Residue replacements in a minibinder against a putative autotransporter adhesin-like protein

The target is a putative autotransporter adhesin-like protein from Dinghuibacter.

Target sequence: MKRLLAALSLVVLASCHFGPYHVVRGNGSVQKEERKVGEFKRVDVRGFFNVYVTQGSDYKVELEGESNLLQYITTRVDGNRLIISTENAVDLTTNNDLNAYVTLPETDEVVLSGSGNIISQNTLSSPNPMSFSLNGSGDVKVAVDAPKVETSLAGSGKLALSGQTRDLKVDIAGSGTFSGDSLKSENGKVSIMGSGSAYIFSSVSLDVTIGGSGDVYYWGDPSISQHVYGSGSLNKR

Starting minibinder sequence: MSVKLEIYEELEKVVRPGMPVEEYKRRLREVLRRNPELAERLKREARENPAVVGGIAYAFEDNIILRGRDPIEVVEEVLRELD

Backbone model:
Amino acid sequence: MKRLLAALSLVVLASCHFGPYHVVRGNGSVQKEERKVGEFKRVDVRGFFNVYVTQGSDYKVELEGESNLLQYITTRVDGNRLIISTENAVDLTTNNDLNAYVTLPETDEVVLSGSGNIISQNTLSSPNPMSFSLNGSGDVKVAVDAPKVETSLAGSGKLALSGQTRDLKVDIAGSGTFSGDSLKSENGKVSIMGSGSAYIFSSVSLDVTIGGSGDVYYWGDPSISQHVYGSGSLNKR
Amino acid sequence: MSVKLEIYEELEKVVRPGMPVEEYKRRLREVLRRNPELAERLKREARENPAVVGGIAYAFEDNIILRGRDPIEVVEEVLRELD
Repeated sequence: MKRLLAALSLVVLASCHFGPYHVVRGNGSVQKEERKVGEFKRVDVRGFFNVYVTQGSDYKVELEGESNLLQYITTRVDGNRLIISTENAVDLTTNNDLNAYVTLPETDEVVLSGSGNIISQNTLSSPNPMSFSLNGSGDVKVAVDAPKVETSLAGSGKLALSGQTRDLKVDIAGSGTFSGDSLKSENGKVSIMGSGSAYIFSSVSLDVTIGGSGDVYYWGDPSISQHVYGSGSLNKR
Repeated sequence: MSVKLEIYEELEKVVRPGMPVEEYKRRLREVLRRNPELAERLKREARENPAVVGGIAYAFEDNIILRGRDPIEVVEEVLRELD
């Protein structure tokens, strides 16, 4: 009994990573829970969630995860921004994915901060500019159709866009990857600081600035303007 | 060059693997104090787009020991201290 309790304590201690306050482990019992929210045009995901975004006529948010963890996941609309995050001072350990299914009619902005994922389930189209930001080590994969697309990648994650736009701006800080070879653009502007990579299609013009050892790979036959201030390169494919 | 990229360049000079979050805050504060025009651009852009703030915090996530702290909140605390 005492030695078994000591062994269990060591296992619990080894599996409990430091948190400043407390750790909650998933119970293995996956459930779905609808979250009532207002209208929004911006999706802001903070943490390790898998978020599936659908363009549709409703405003809807549904969570899916281990039932004892859902209470620690907050969903709120602040102004025009849906924020999905965890409560402060809680460190969640999951045995199953934490998923959110988000529907909105028109998207202005998608932000992922952390190690999670954002995936579109259809094309996010708008007559207005759209922006996509990935901060951290997560992944974003979205099909888009908009007149202007701005992207920002900070950290080591992967931001992948497909579809079409006229004007594409790509800013990378860190070691992450922008994959846009399936995103048809006319005018591209790419800025990389660090060792990251960008894959881009431009048909009319491409302006590239590299301030480190990162690389840009491009398709199409655009007019090129390049400013490479390190050991990186611009490579035609 | 975007404000996020300019701040990344300054922080890269001082951020090191294993940095405690409170040290990261001190270093970010020092960068912003020494670059007041950049700090004002950051505060302005952060009101319009929180992704800029996230970029600063998460660009170095592998180097910072956060211990459950929200990286965005960490940077926002520094910005509030500069008002």

All structures and binding outcomes described here come from computation, and none is an experimental measurement.

The variant P50Q+Y58Q+R67K comes out far behind in the prediction relative to its parent, the best design so far, which here is the starting sequence. In the parent, binder Y58 rests against target S113, G114, N135 and G136, whereas P50 only grazes target R81 and R67 has no lasting contact. The variant cannot be placed reliably on the target. Loss of the aromatic ring is a plausible cause, although the replacements are not separated.

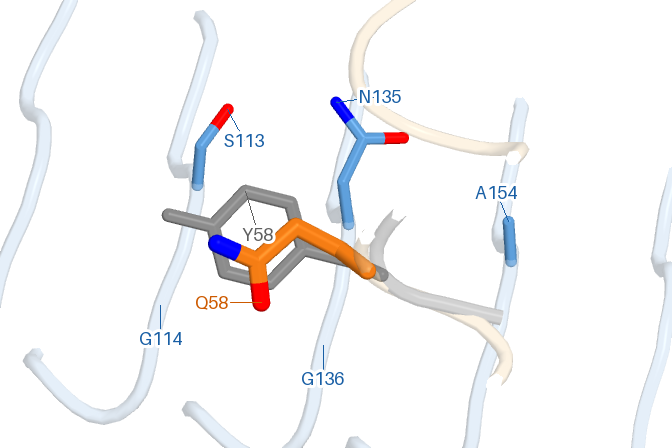
Y58Q near target S113, G114, N135 and G136, with the old side chain in gray, the new one in orange and target residues in blue. Dashes in these pictures mark polar contacts in a single prediction; the text goes by what most predictions agree on, which may be fewer bonds.

With M1L+A59R+E73I, predicted binding is greatly reduced. The parent's M1 lies against target M193, its A59 meets target A154, and its E73 only brushes target N88. No dependable binding geometry emerges for the variant. A long, charged arginine may fit poorly where two alanines meet, but the other replacements could also contribute.

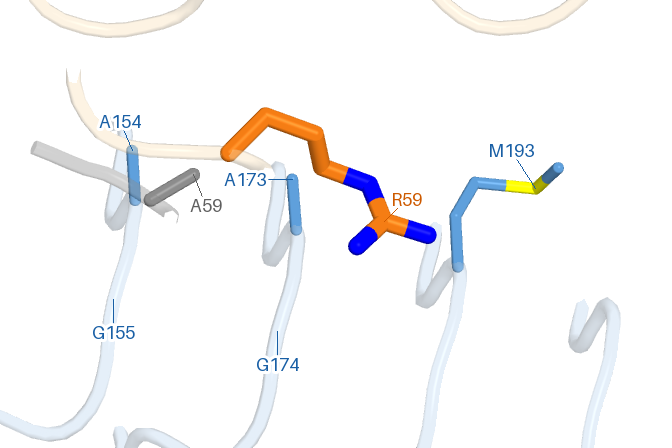
A59R shown with target A154, G155, A173, G174 and M193.

Y58D alone is expected to give a much weaker binder, and its position on the target is uncertain. The target patch around G114 and G136 offers exposed backbone and small polar side chains, a surface that a flat ring can cover well. Aspartate probably reaches too little of it and brings a charge that is costly to bury.

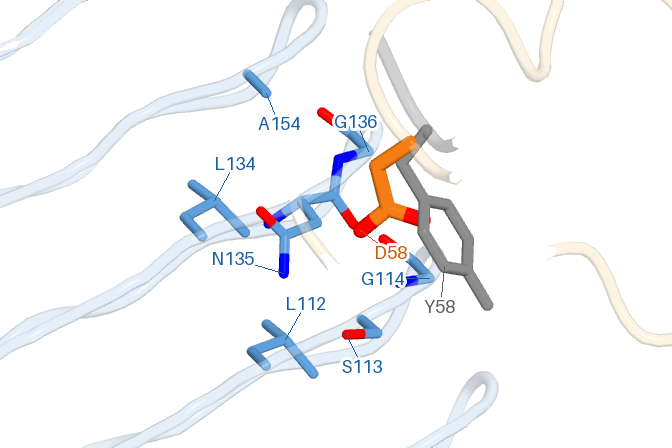
Y58D, laid onto the parent's pose, with target S113, G114, N135 and G136.

The modelled interface deteriorates sharply with L5Y. In the parent, L5 of the binder's first helix sits against target D171, A173, S191 and M193, while the tyrosine variant has no well-defined docking arrangement. The longer, rigid ring may not fit a space that accommodates a branched aliphatic side chain.

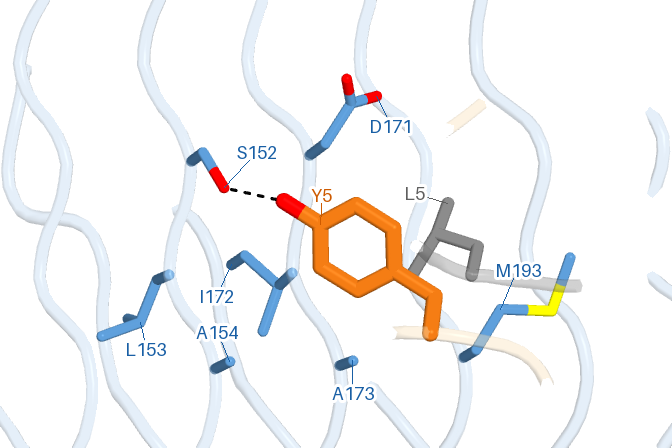
L5Y beside target S152, A154, D171, A173 and M193.

G54A improves predicted binding. Glycine at this position in the binder's fourth helix makes only marginal contact with target N135, whereas alanine packs against target R46. The added methyl group may fill a small gap, and alanine also generally stabilizes a helix relative to glycine. This variant becomes the parent.

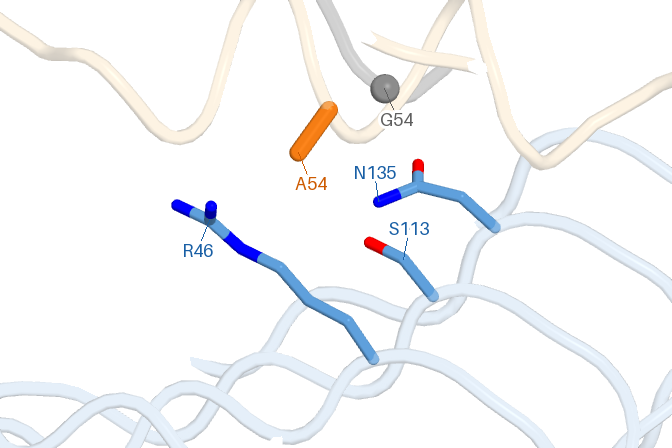
G54A with target R46, S113 and N135.

Y8K+N49L+A54N is far less likely to bind, by the model. In the parent, Y8 covers target A154, G155, A173 and G174, N49 hydrogen-bonds to target R81, and A54 meets target R46. The variant yields no trustworthy pose. Lysine seems a poor match for an alanine and glycine surface, and leucine cannot form a side-chain hydrogen bond, but the loss cannot be assigned to any one replacement.

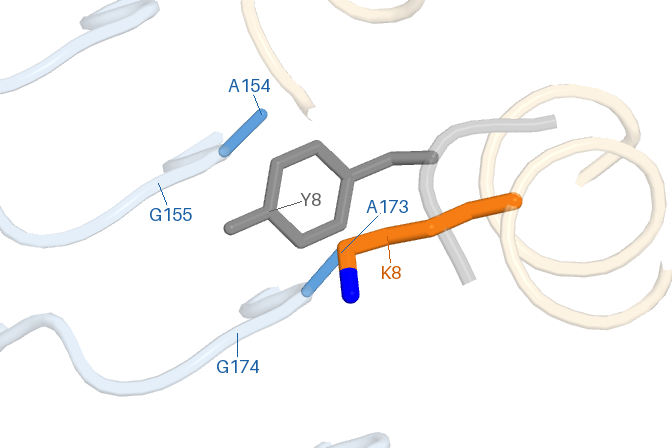
Y8K over target A154, G155, A173 and G174.

D62E comes out behind in the prediction. The binder's aspartate hydrogen-bonds to target S137, while the longer glutamate bonds to target S156 instead. Elsewhere, binder S2 gains a hydrogen bond to target D171. These contacts do not readily explain the decline, though the more flexible glutamate may be costlier to hold in place.

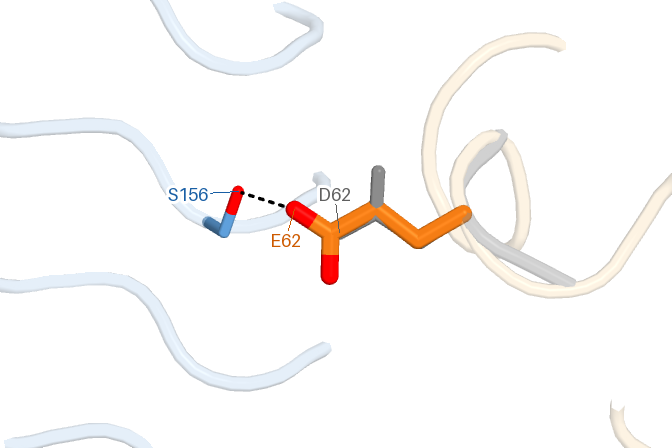
D62E and target S156, with the parent laid onto the variant's pose.

For K4H+Y8K+P50Q, predicted binding falls steeply, and no reliable complex is obtained. The parent's K4 hydrogen-bonds to target N135 and S152, its Y8 lies on the alanine and glycine patch, and its P50 lightly touches target R46 and R81. Histidine may lack the reach to keep the lysine's bonds. Y8K again accompanies a large loss, which suggests a role for the ring without isolating it.

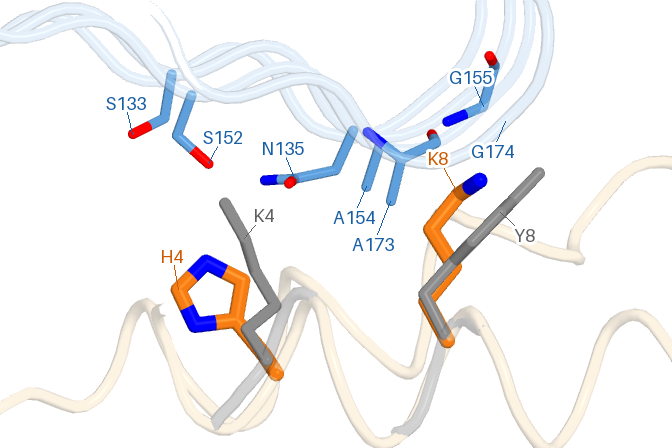
Y8K+K4H, laid onto the parent's pose, with target N135, S152, A154, G155, A173 and G174.

E9L+Y58Q+D62L is expected to be a much weaker binder. Binder L9 packs against target A173 and M193, where glutamate only skimmed M193. However, Q58 keeps just S113 of the tyrosine's target partners R46, S113 and G114, and L62 gives up the hydrogen bond to target S137 without finding a stable contact. The reduced coverage at position 58 is a likely contributor, consistent with Y58D.

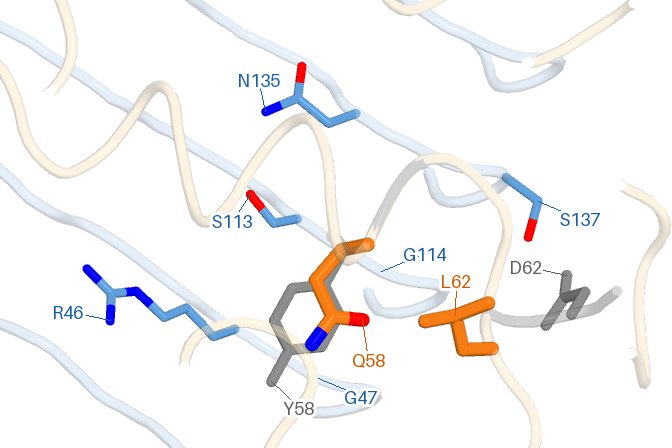
Y58Q+D62L near target R46, S113, G114, N135 and S137.

L5H causes a large deterioration of the modelled interface. The parent's leucine packs against target A154, D171 and A173. Histidine retains D171 and A173, loses A154, and hydrogen-bonds to target S152 and the backbone of target L153. The new bonds apparently do not compensate for the lost nonpolar fit. Together with L5Y, this suggests that the site suits leucine better than a ring with polar atoms.

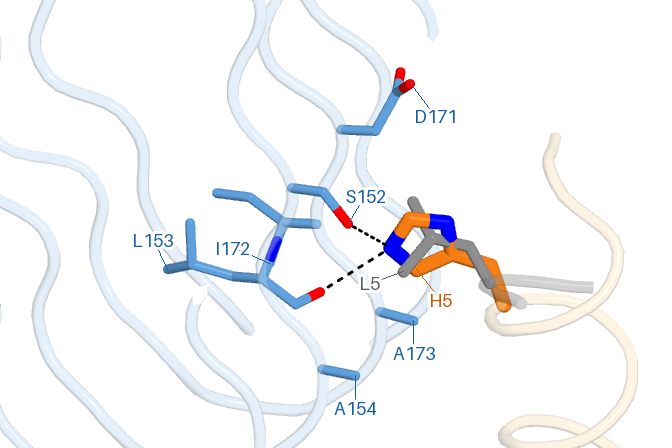
L5H among target S152, L153, A154, D171 and A173.

A51D comes out far ahead in the prediction. The binder's aspartate keeps the alanine's packing against target V111 and adds hydrogen bonds to target S133 and N135. Binder P50 also settles against target R81, and binder A59 against target A154. The short carboxylate probably anchors the fourth helix by accepting bonds from polar groups that alanine cannot engage. A51D is carried forward with G54A in the new parent.

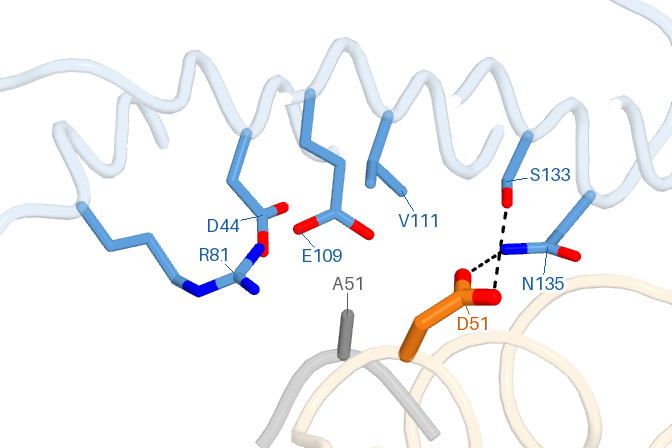
A51D with target R81, E109, V111, S133 and N135.

Predicted binding is improved by E9L+E61D+I72F. Binder L9 extends the glutamate's contact with target M193 to include A173. Whereas E61 only grazes the target loop at G114 and S115, D61 packs against G114, G136 and S137, hydrogen-bonding to the backbones of S115 and S137 and to the S137 side chain. F72 rests on target R46, as isoleucine did. Elsewhere, binder D70 gains contact with target N88, M1 loses target S191, and D51 comes near the like charge of target E109. The loop bonds offer an attractive explanation, but individual contributions are unresolved. All three replacements pass into the next parent.

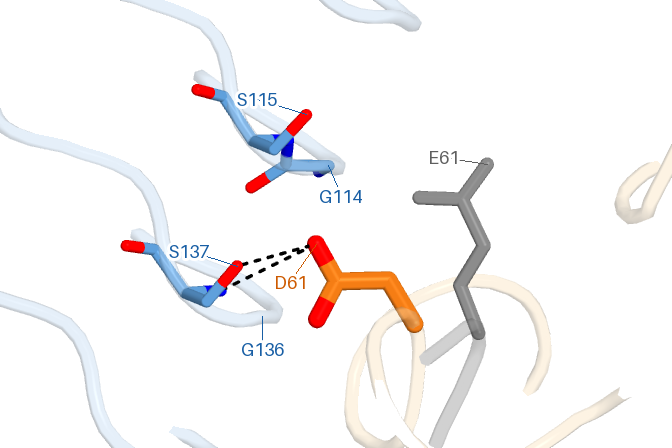
E61D at target G114, S115, G136 and S137.

Y8H+P50D+D51N is less likely to bind, by the model. Binder H8 keeps target A154 and A173 and bonds to the G155 backbone, but no longer covers G174. D50 forms a salt bridge with target R46 in place of the proline's contact with R81. N51 avoids the repulsion from target E109, yet moves to R81 and loses V111 and the hydrogen bonds to S133 and N135. Binder A59 and D61 also lose contacts. These losses may outweigh the more favorable charge pairing, with no single replacement shown to be responsible.

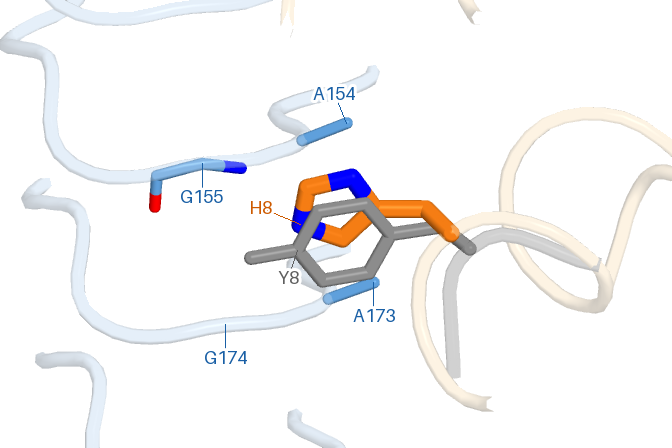
Y8H over target A154, G155, A173 and G174.

The modelled interface deteriorates with A59Q. Glutamine touches target A154 just as alanine does, so the extra length finds no new partner. Binder D62 gains contacts with target S137 and S156, while L9 loses target A173 and D51 moves away from target E109. The larger side chain may be shifting the binder slightly from its preferred position.

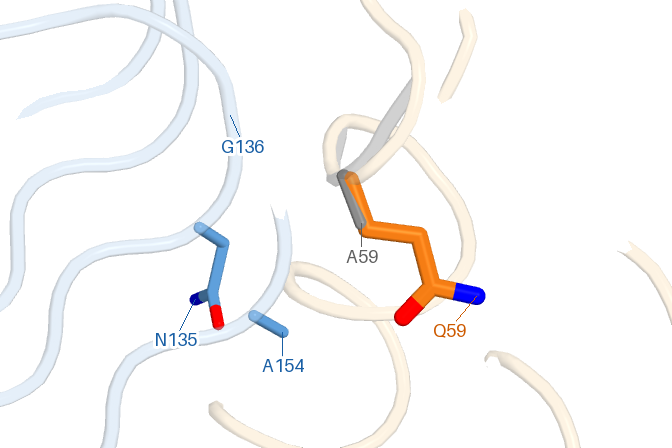
A59Q beside target N135, G136 and A154.

A59L is expected to make a far weaker binder. Leucine reaches target N135 as well as A154, but binder P50 loses target R81, and D51 loses target V111 and its hydrogen bond to S133, approaching R81 and the negatively charged D44 instead. Since both polar and nonpolar replacements lower predicted binding, size is the likely problem at position 59, with extra bulk displacing the helix that carries D51.

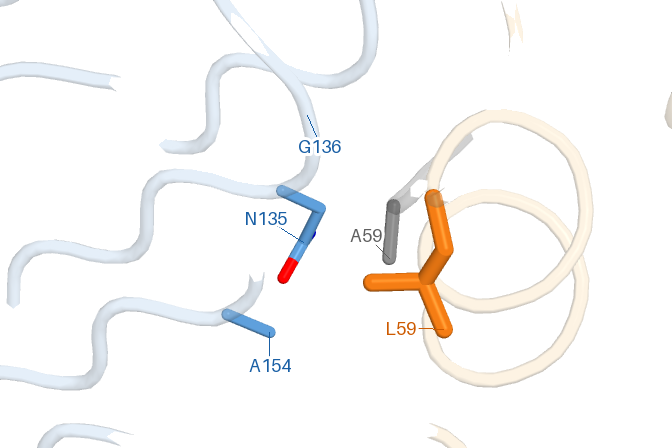
A59L beside target N135, G136 and A154.

A59F+F72H+E73Y falls well behind in the prediction, by a large margin. Binder F59 contacts target N135 and A154, H72 retains only a faint contact with target R46, and Y73 loses the glutamate's hydrogen bond to target N88. Binder A54 gains contact with R46, but the K4 bond to target S152, the P50 contact with R81 and the D51 bond to S133 disappear. The pattern resembles that of A59L and is compatible with crowding, although the changes at 72 and 73 may add to it.

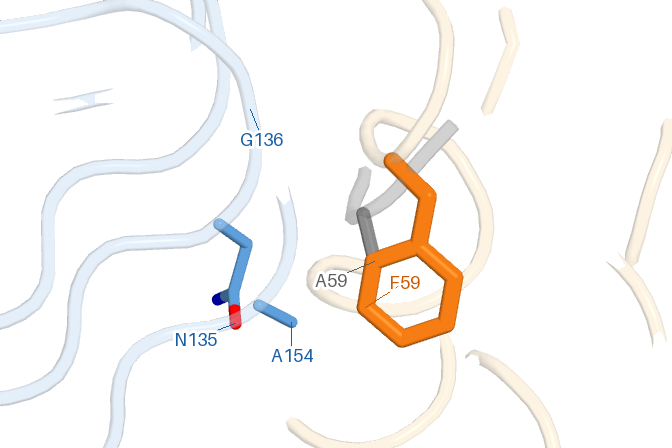
A59F beside target N135, G136 and A154.

The best design overall is E9L+A51D+G54A+E61D+I72F. Its predicted binding is greatly improved over the starting design, and its interface is modelled with confidence.

Final minibinder sequence: MSVKLEIYLELEKVVRPGMPVEEYKRRLREVLRRNPELAERLKREARENPDVVAGIAYAFDDNIILRGRDPFEVVEEVLRELD

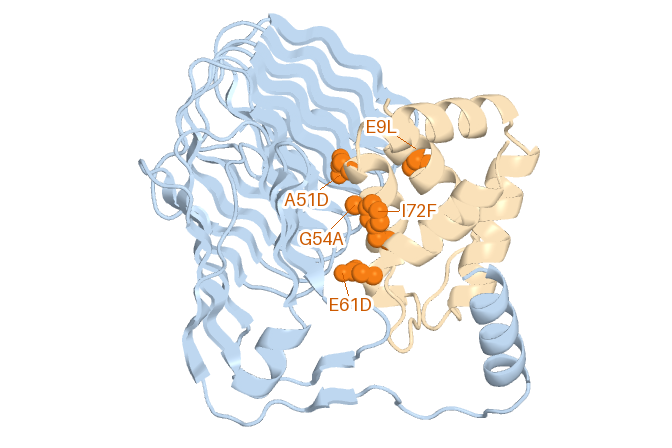
The final complex, with the target in pale blue, the binder in pale orange and side chains that differ from the start as orange spheres.

The predictions favor a binder that fits closely against this target's small side chains and exposed backbone. Single replacements support leucine at binder position 5, against target A154, D171 and A173; tyrosine at 58, across R46, S113, G114 and N135; and alanine at 59, opposite A154. They also favor aspartate at 51, which bonds to target S133 and N135 despite the nearby E109, alanine over glycine at 54, and aspartate over glutamate at 62, although the last two make no steady contact in the final model.

Support for the other positions comes only from combined replacements and modelled contacts. It points to tyrosine at binder position 8 over target A154, G155, A173 and G174, leucine at 9 against A173 and M193, and lysine at 4 bonding to N135 and S152. It also points to aspartate at 61 engaging the S115 and S137 loops, phenylalanine at 72 against R46, and glutamate at 73 bonding to N88. The predictions disfavor enlarging position 59, placing tyrosine or histidine at 5, and exchanging the interface tyrosines for smaller polar or charged residues. A new hydrogen bond or salt bridge does not ensure better predicted binding when existing packing or anchoring bonds are lost.